# Shaping a nanobody against the toxin RelE

The target is RelE, the toxin of a bacterial addiction module. The site lies mostly on helices, with a strand and some loops alongside. Every structure here, and every effect on binding, is computed rather than measured.

Target sequence: MLKIEKGTKYAVVYTKAFLRDFRRLDKSDRYDLQKLHTIIQQLADGEILDASPRHHRLHGDMQGFFECHIQGDWLLVYERREKELILVAQRTGTHSALFG

Starting nanobody: QVQLVESGGGLVQPGGRLRLSCAASGFTGPPLMYQWYRQSPGTERELVAAIFLLLGATDYGDSVKGRFTISRDNAKTTVYLEMNSLKPEDTATYYCSASRRRREYWGRGTQVTVSS

This is the structural model for those sequences.
Amino acid sequence: MLKIEKGTKYAVVYTKAFLRDFRRLDKSDRYDLQKLHTIIQQLADGEILDASPRHHRLHGDMQGFFECHIQGDWLLVYERREKELILVAQRTGTHSALFG
Amino acid sequence: QVQLVESGGGLVQPGGRLRLSCAASGFTGPPLMYQWYRQSPGTERELVAAIFLLLGATDYGDSVKGRFTISRDNAKTTVYLEMNSLKPEDTATYYCSASRRRREYWGRGTQVTVSS
């Protein structure tokens, strides 16, 4: 688990899986990773995202996590731990790449 | 032209330390990340460490976590790999890599040999 944007309401932690996803997306020219970072910053500041990008609770194996559309079918899967004030960036990528 | 030049490799005894440097030039804007990879003869390259400039994060391969540290200078022109508690298994050619929009850039590598 990796560290922490200074000055935000939530400290940001990136999972190893997220970092692998990030490196994979960076090798493609279809993803503007600055947009992903902007969304993560908004979540870390405590803002609730509107319908675009959308914020949805996940179920099943991913219960307790949320998803947010970055652009099109590109998702961020995250968890915001209110007691610890931690935002965990869990996964990112297309729905099919993440959920199969 | 983008150029990555590694230096700082050499021969060191087990338990020793080395600091590798990667001098980067020719980028018109900062890359999103830098990476150190290593490779021994007959093996595939493996990720050693990454620094994610956009995220402000680092990551390490399991075999080096706690012993190696990736860092960069404020000008983002030099990336370092501080290697401590070196083991014979760390013997490899170490490569610096940078990623920027479709493109991976690689240095020529620097040899690290850990032997008694």

Numbering runs sequentially along each chain, without an antibody scheme. Changed residues always belong to the binder, and the residues they touch belong to the target. Each variant is built on the reference, the best design so far, and compared with it.

## Variant 1

In CDR2, Leu54 rests against Leu33, Gln34 and His37, and its backbone hydrogen-bonds to His37. Would Leu54→Ile strengthen the binder's grip?

Prediction: No, binding stays roughly where it was, and the reference stands. Isoleucine picks up Phe22 but loses Gln34 and the hydrogen bond, which may be an even trade.

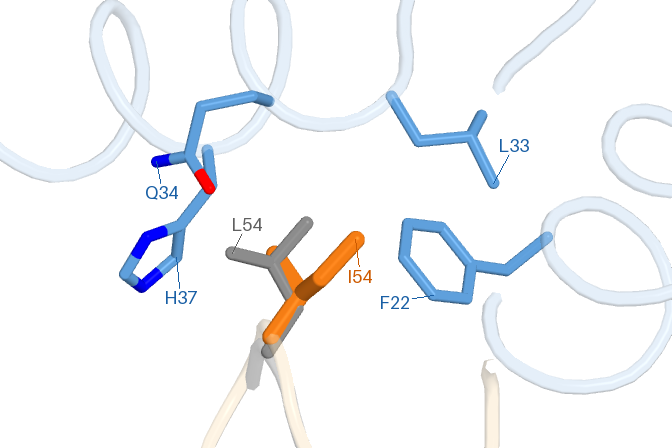
Leu54→Ile beside target Phe22, Leu33, Gln34 and His37, with the old side chain gray, the new one orange and the target's residues blue. These views use one predicted model apiece and draw its polar contacts as dashes; only those that persist from model to model count as bonds in the text.

## Variant 2

Phe52 lies against Leu19, Phe22 and Arg23, and Leu55 against Tyr14 and Phe22. Thr58 grazes Leu2 and Leu19, and Arg101 grazes Asp26. Would ordering Phe52→Met/Leu55→Phe/Thr58→Asp/Arg101→Phe give us a better binder?

Prediction: No, a far worse one, which we discard. No reliable bound arrangement emerges. Disturbing two hydrophobic contacts is a plausible cause, but the four changes cannot be separated.

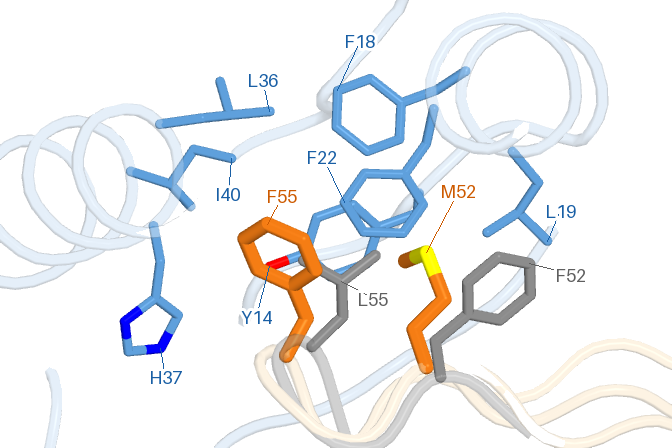
Leu55→Phe and Phe52→Met with target Tyr14, Phe18, Leu19 and Phe22.

## Variant 3

Ala57, in CDR2, touches only the strand residue Tyr14. Will the target be bound less tightly after Ala57→Met?

Prediction: Yes, far less tightly, so alanine stays. The complex can no longer be placed with confidence. Methionine may be too long for the space beside Tyr14.

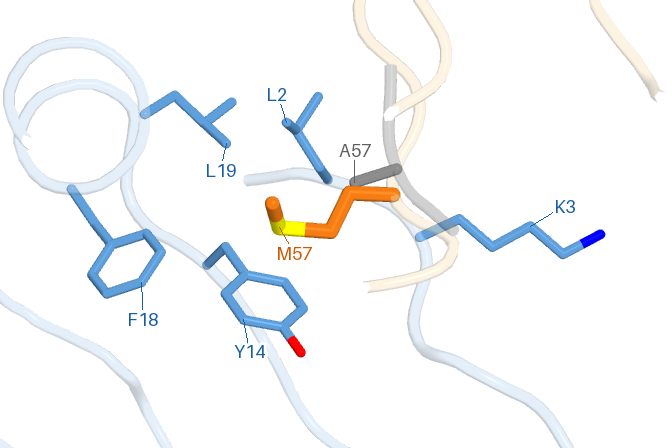
Ala57→Met near target Lys3, Tyr14, Phe18 and Leu19.

## Variant 4

Start again from Ala57 and its contact with Tyr14. How would Ala57→Val change the interaction?

Prediction: It would strengthen it, and this becomes the reference. Valine keeps Tyr14 and adds Lys3, Ile4 and Glu5. Binder Leu55 also reaches His37, and binder Asp59 packs against Lys16. A short, branched side chain seems to fill space that alanine leaves empty, without needing methionine's room.

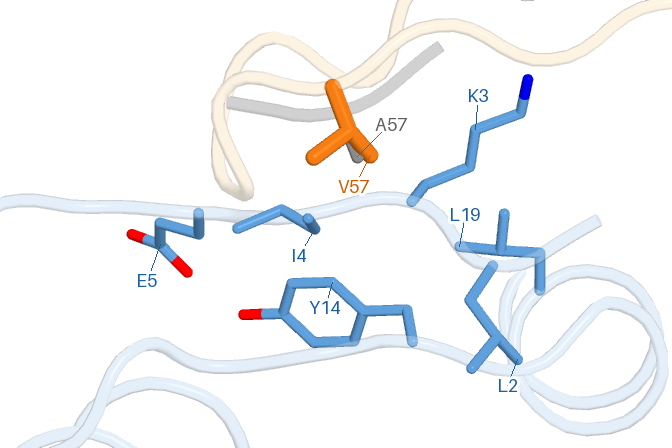
Ala57→Val with target Lys3, Ile4, Glu5 and Tyr14.

## Variant 5

The ring of Phe52 covers Leu19, Phe22 and Arg23 on a target helix. Would Phe52→Glu strengthen the grip?

Prediction: No, it greatly weakens it, and phenylalanine stays. Glutamate keeps only Phe22 and forms no salt bridge with Arg23. The binder shifts, and despite a few new contacts elsewhere, its Met33 loses Phe22, Arg23 and Asp26. A charge is probably a poor substitute for a ring on this largely nonpolar patch.

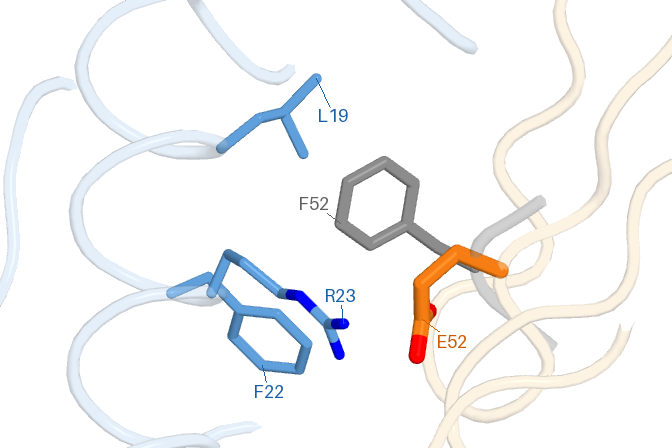
Phe52→Glu facing target Leu19, Phe22 and Arg23.

## Variant 6

In CDR3, Arg102 leans on the loop residue Asp29. Is Arg102→Met worth ordering as a better binder?

Prediction: No, it is a worse binder, and we keep arginine. Methionine still touches Asp29 and adds Ser28, so the contacts do not explain the loss.

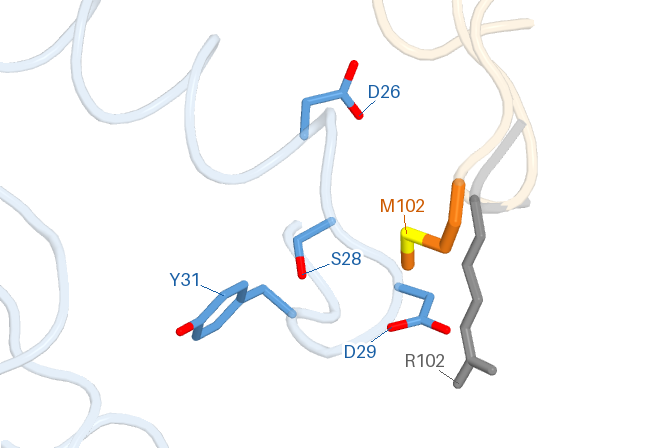
Arg102→Met by target Asp26, Ser28 and Asp29.

## Variant 7

In CDR1, Leu32 contacts the target's Leu33, while Gln35 only brushes Arg23. Will the target be held less tightly after Leu32→Thr/Gln35→Asp?

Prediction: No, more tightly, and both changes enter the reference. Thr32 sits against Phe22 and Asp26 and hydrogen-bonds to Asp26, while Asp35 forms a salt bridge with Arg23. Binder Arg102 gains Lys27, and binder Leu55 lets go of His37. Matching the helix's charged residues with polar partners probably helps, though neither change is tested alone.

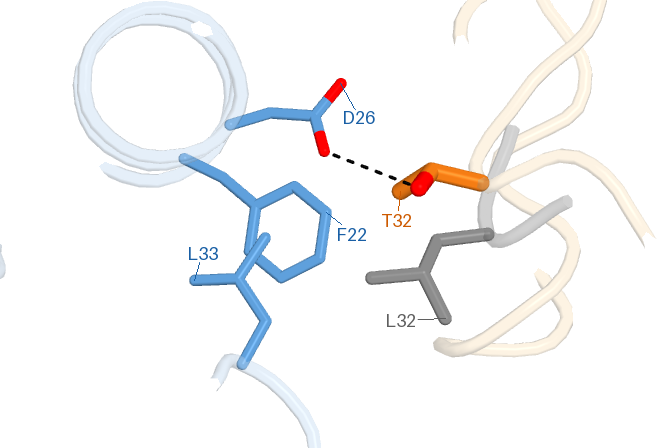
Leu32→Thr with target Phe22, Asp26 and Leu33.

## Variant 8

Leu55 lies against two aromatic residues, Tyr14 and Phe22. What would Leu55→Thr do to the interaction?

Prediction: It would weaken it severely, so leucine remains. No dependable binding position is found. Threonine is shorter and more polar, and likely cannot span the two rings as leucine does.

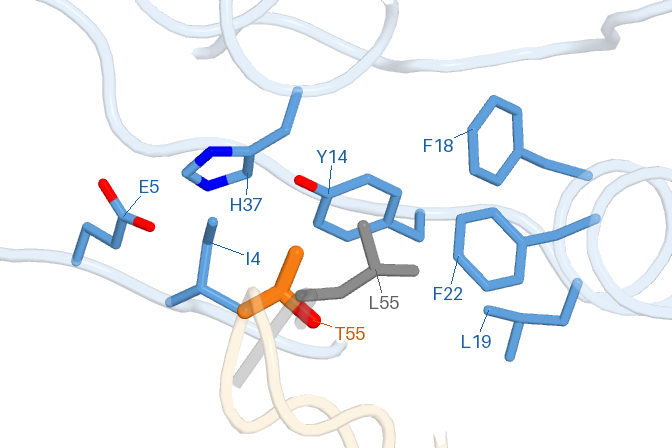
Leu55→Thr among target Tyr14, Phe18, Phe22 and His37.

## Variant 9

The binder's Met33, in CDR1, stretches across Phe22, Arg23 and Asp26. Would Met33→Ile tighten the grip?

Prediction: No, binding is about the same, and methionine stays. Isoleucine holds Phe22 and Arg23 but gives up Asp26, which takes a hydrogen bond from binder Ser99. Either nonpolar side chain appears adequate here.

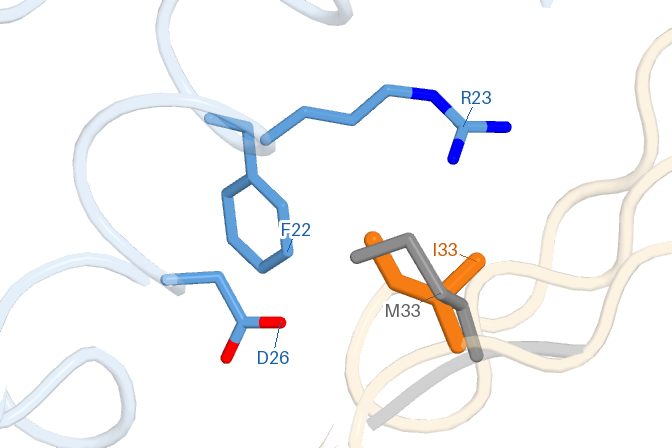
Met33→Ile against target Phe22, Arg23 and Asp26.

## Variant 10

Thr32 touches Phe22 and hydrogen-bonds to Asp26, and Ala50 skims Arg23. Phe52 covers Leu19, Phe22 and Arg23, and Leu55 meets Tyr14 and Phe22. Would ordering Thr32→Val/Ala50→Leu/Phe52→Leu/Leu55→Glu get us a better binder?

Prediction: No, a much worse one, and nothing is kept. The model finds no convincing complex. Removing a hydroxyl and bringing a charge up to aromatic rings could both hurt, but no single change can be blamed.

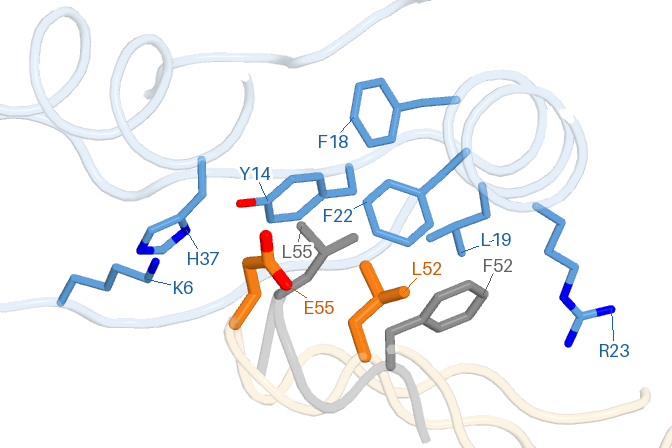
Leu55→Glu and Phe52→Leu with target Tyr14, Leu19, Phe22 and Arg23.

## Variant 11

Return to Met33, lying over Phe22, Arg23 and Asp26. Will the target be bound less tightly after Met33→Glu?

Prediction: Yes, much less tightly, so the reference holds. Glutamate makes a salt bridge with Arg23 but leaves Phe22 and Asp26. Binder Asp35 loses its own bridge to Arg23, and binder Thr32 loses Phe22, though Leu55 regains His37. The new acid seems to take over an existing pairing at the cost of nonpolar packing.

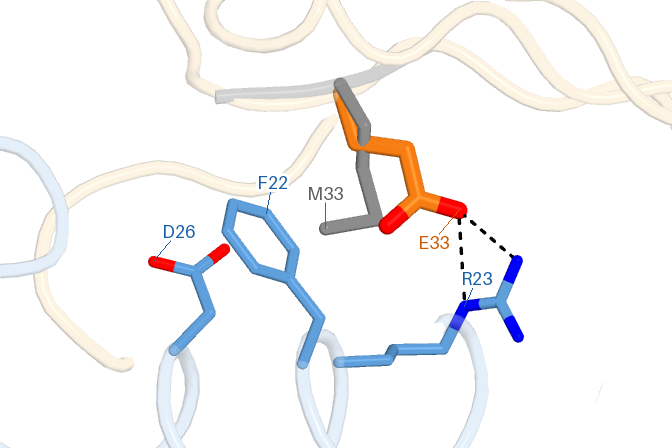
Met33→Glu near target Phe22, Arg23 and Asp26.

## Variant 12

Thr28 and Gly56 have no lasting contact with the target. Leu54 now touches Phe22, Leu33, Gln34 and His37, and Arg102 touches Lys27, Ser28 and Asp29. How would Thr28→Ser/Leu54→Ile/Gly56→Lys/Arg102→Ala alter the interaction?

Prediction: It would strengthen it, and all four changes join the reference. Lys56 reaches Glu5, and Ile54 keeps all four neighbors while its backbone hydrogen-bonds to His37. Ala102 retains Ser28 and Asp29, and Ser28 of the binder stays clear of the target. Binder Leu55 adds Phe18, and binder Asp59 adds Lys3.

A lysine beside an acid is an appealing explanation, especially as Leu54→Ile alone made little difference earlier, but the gain belongs to the set.

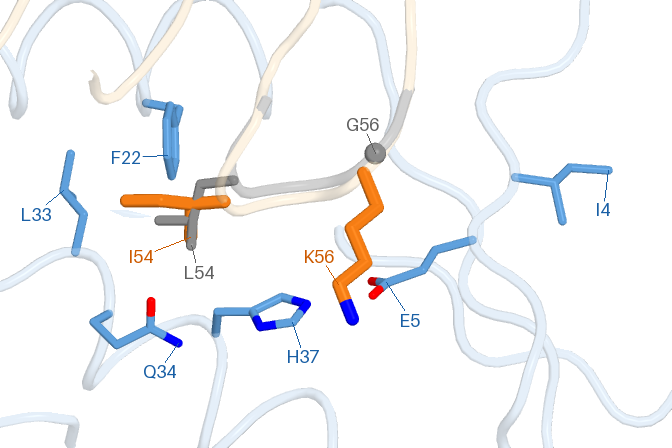
Leu54→Ile and Gly56→Lys with target Glu5, Phe22, Leu33, Gln34 and His37.

## Variant 13

Phe52 covers Leu19, Phe22 and Arg23; Ile54 meets Phe22, Leu33, Gln34 and His37; Leu55 meets Tyr14, Phe18 and Phe22. Arg101 just brushes Asp29. Would Phe52→His/Ile54→Tyr/Leu55→Phe/Arg101→Lys give a firmer grip?

Prediction: No, a far weaker one, and we set it aside. His52 retains only Leu19, Tyr54 loses Gln34 and its packing against His37, and Lys101 makes no stable contact. Phe55 adds His37, but binder Val57 loses Glu5 and binder Asp59 loses its salt bridge to Lys3. Thinner packing at 52 and bulkier neighbors may together unsettle CDR2.

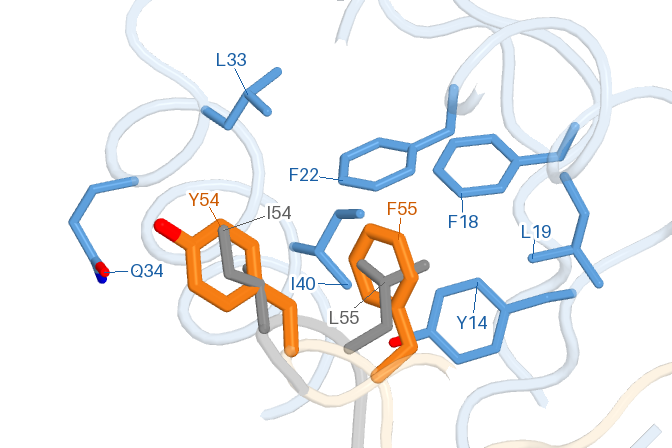
Leu55→Phe and Ile54→Tyr among target Tyr14, Phe18, Phe22 and Leu33.

## Variant 14

Thr58 makes only glancing contact with Lys3, as does Arg101 with Asp29. If we ordered Thr58→His/Arg101→Tyr, would we have a better binder?

Prediction: No, an equivalent one, so the reference is unchanged. His58 forms a backbone hydrogen bond with Leu2. Tyr101 lies against Asp29 and Leu33 and hydrogen-bonds to Asp26 and the backbone of Leu33. However, binder Thr32 loses Phe22, Ala102 loses Asp29, and Asp59 loses its bridge to Lys3. Gains and losses may cancel.

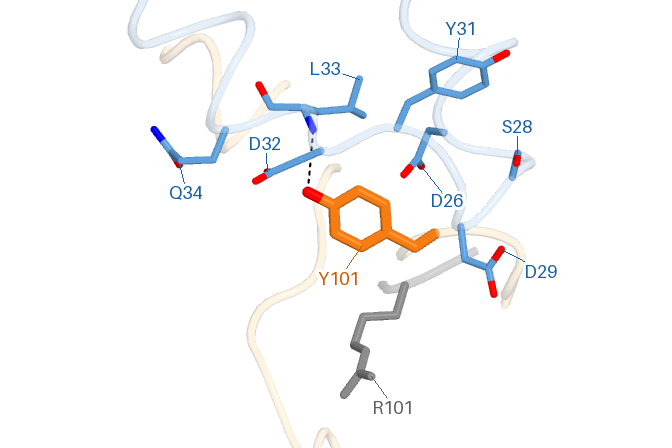
Arg101→Tyr beside target Asp26, Asp29 and Leu33.

## Variant 15

Thr32 touches Phe22 and hydrogen-bonds to Asp26, and Asp35 pairs with Arg23. Val57 contacts Lys3, Glu5 and Tyr14, while Asp59 touches Leu19 and bridges to Lys3 and Lys16. Will the hold be looser after Thr32→Ile/Asp35→Glu/Val57→Ala/Asp59→Val?

Prediction: Yes, looser, and none of these is kept. Ile32 touches Arg23 and Asp26 without the hydrogen bond, and Glu35 hardly reaches Arg23, which pairs with binder Glu104 instead. Ala57 keeps only Tyr14, and Val59 touches only Leu2. Binder Met33 and Lys56 lose contacts too. The missing polar pairings and thinner packing probably share the blame.

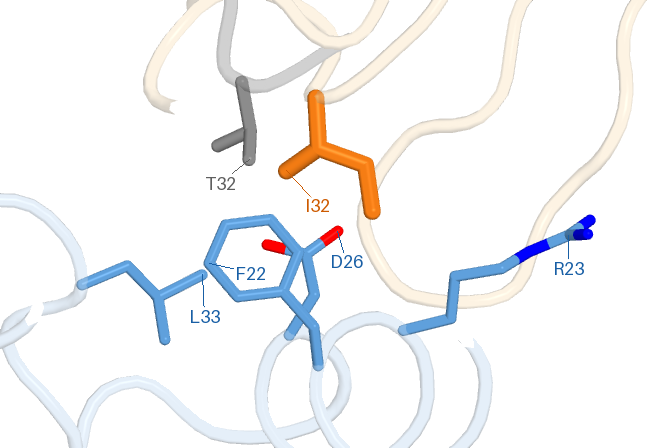
Thr32→Ile with target Phe22, Arg23 and Asp26.

## Variant 16

Ile54 sits among Phe22, Leu33, Gln34 and His37, and Leu55 among Tyr14, Phe18 and Phe22. How would Ile54→Val/Leu55→Trp affect the interaction?

Prediction: It would weaken it, so the reference stays. Trp55 extends to Leu36, His37 and Ile40, but Val54 keeps only Phe22 and loses the hydrogen bond to His37. Binder Val57 loses Lys3 and Glu5, and binder Asp59 also leaves Lys3. The large ring may gain its contacts at its neighbors' expense, although the shorter valine could equally be responsible.

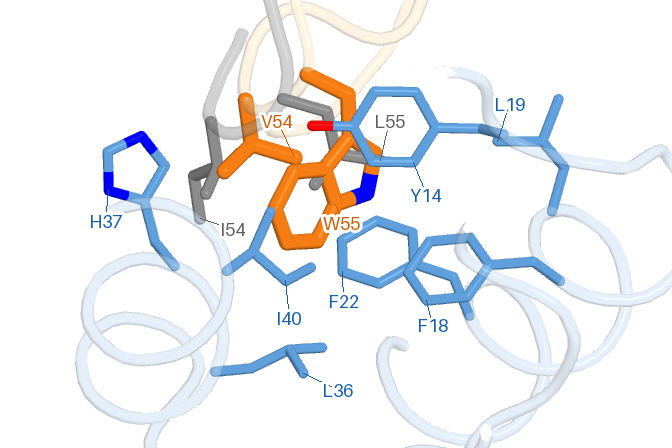
Leu55→Trp and Ile54→Val with target Tyr14, Phe18, Phe22, Leu36, His37 and Ile40.

## The best design and what RelE wants

Variant 12 is the best overall, with a confidently modelled interface and far better predicted binding than the start. It carries Thr28→Ser/Leu32→Thr/Gln35→Asp/Leu54→Ile/Gly56→Lys/Ala57→Val/Arg102→Ala.

Final nanobody: QVQLVESGGGLVQPGGRLRLSCAASGFSGPPTMYDWYRQSPGTERELVAAIFLILKVTDYGDSVKGRFTISRDNAKTTVYLEMNSLKPEDTATYYCSASRRAREYWGRGTQVTVSS

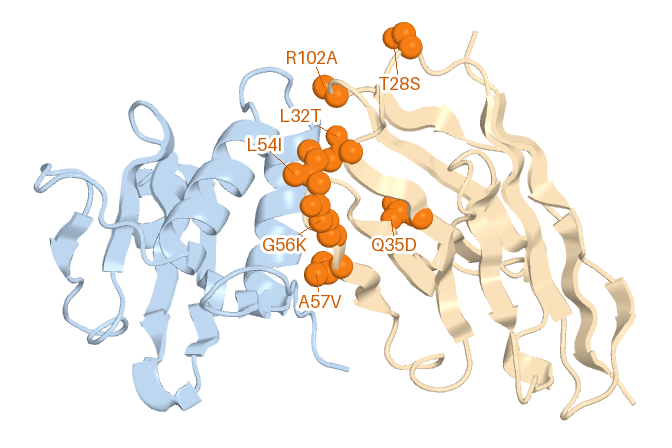
The whole final complex, with the target pale blue, the binder pale orange and the side chains that differ from the start as orange spheres.

The predictions favor a nonpolar center built around the target's Phe22. On the binder, that means phenylalanine at 52, leucine at 55, methionine or isoleucine at 33, and leucine or isoleucine at 54. Beside target Tyr14, compact valine suits position 57 better than alanine or methionine.

Around that center they favor complementary polar groups: binder Thr32 for target Asp26, Asp35 for Arg23, Lys56 near Glu5, and Asp59 for Lys3 and Lys16. These are tested only in combinations, so their individual worth is less certain.

They disfavor glutamate at 33 or 52, threonine at 55, and methionine at 57 or 102. Every variant that replaces Phe52 or Leu55 is predicted to bind worse, including those with larger rings at 55. An added contact or salt bridge seems to help only when the surrounding interface stays in place.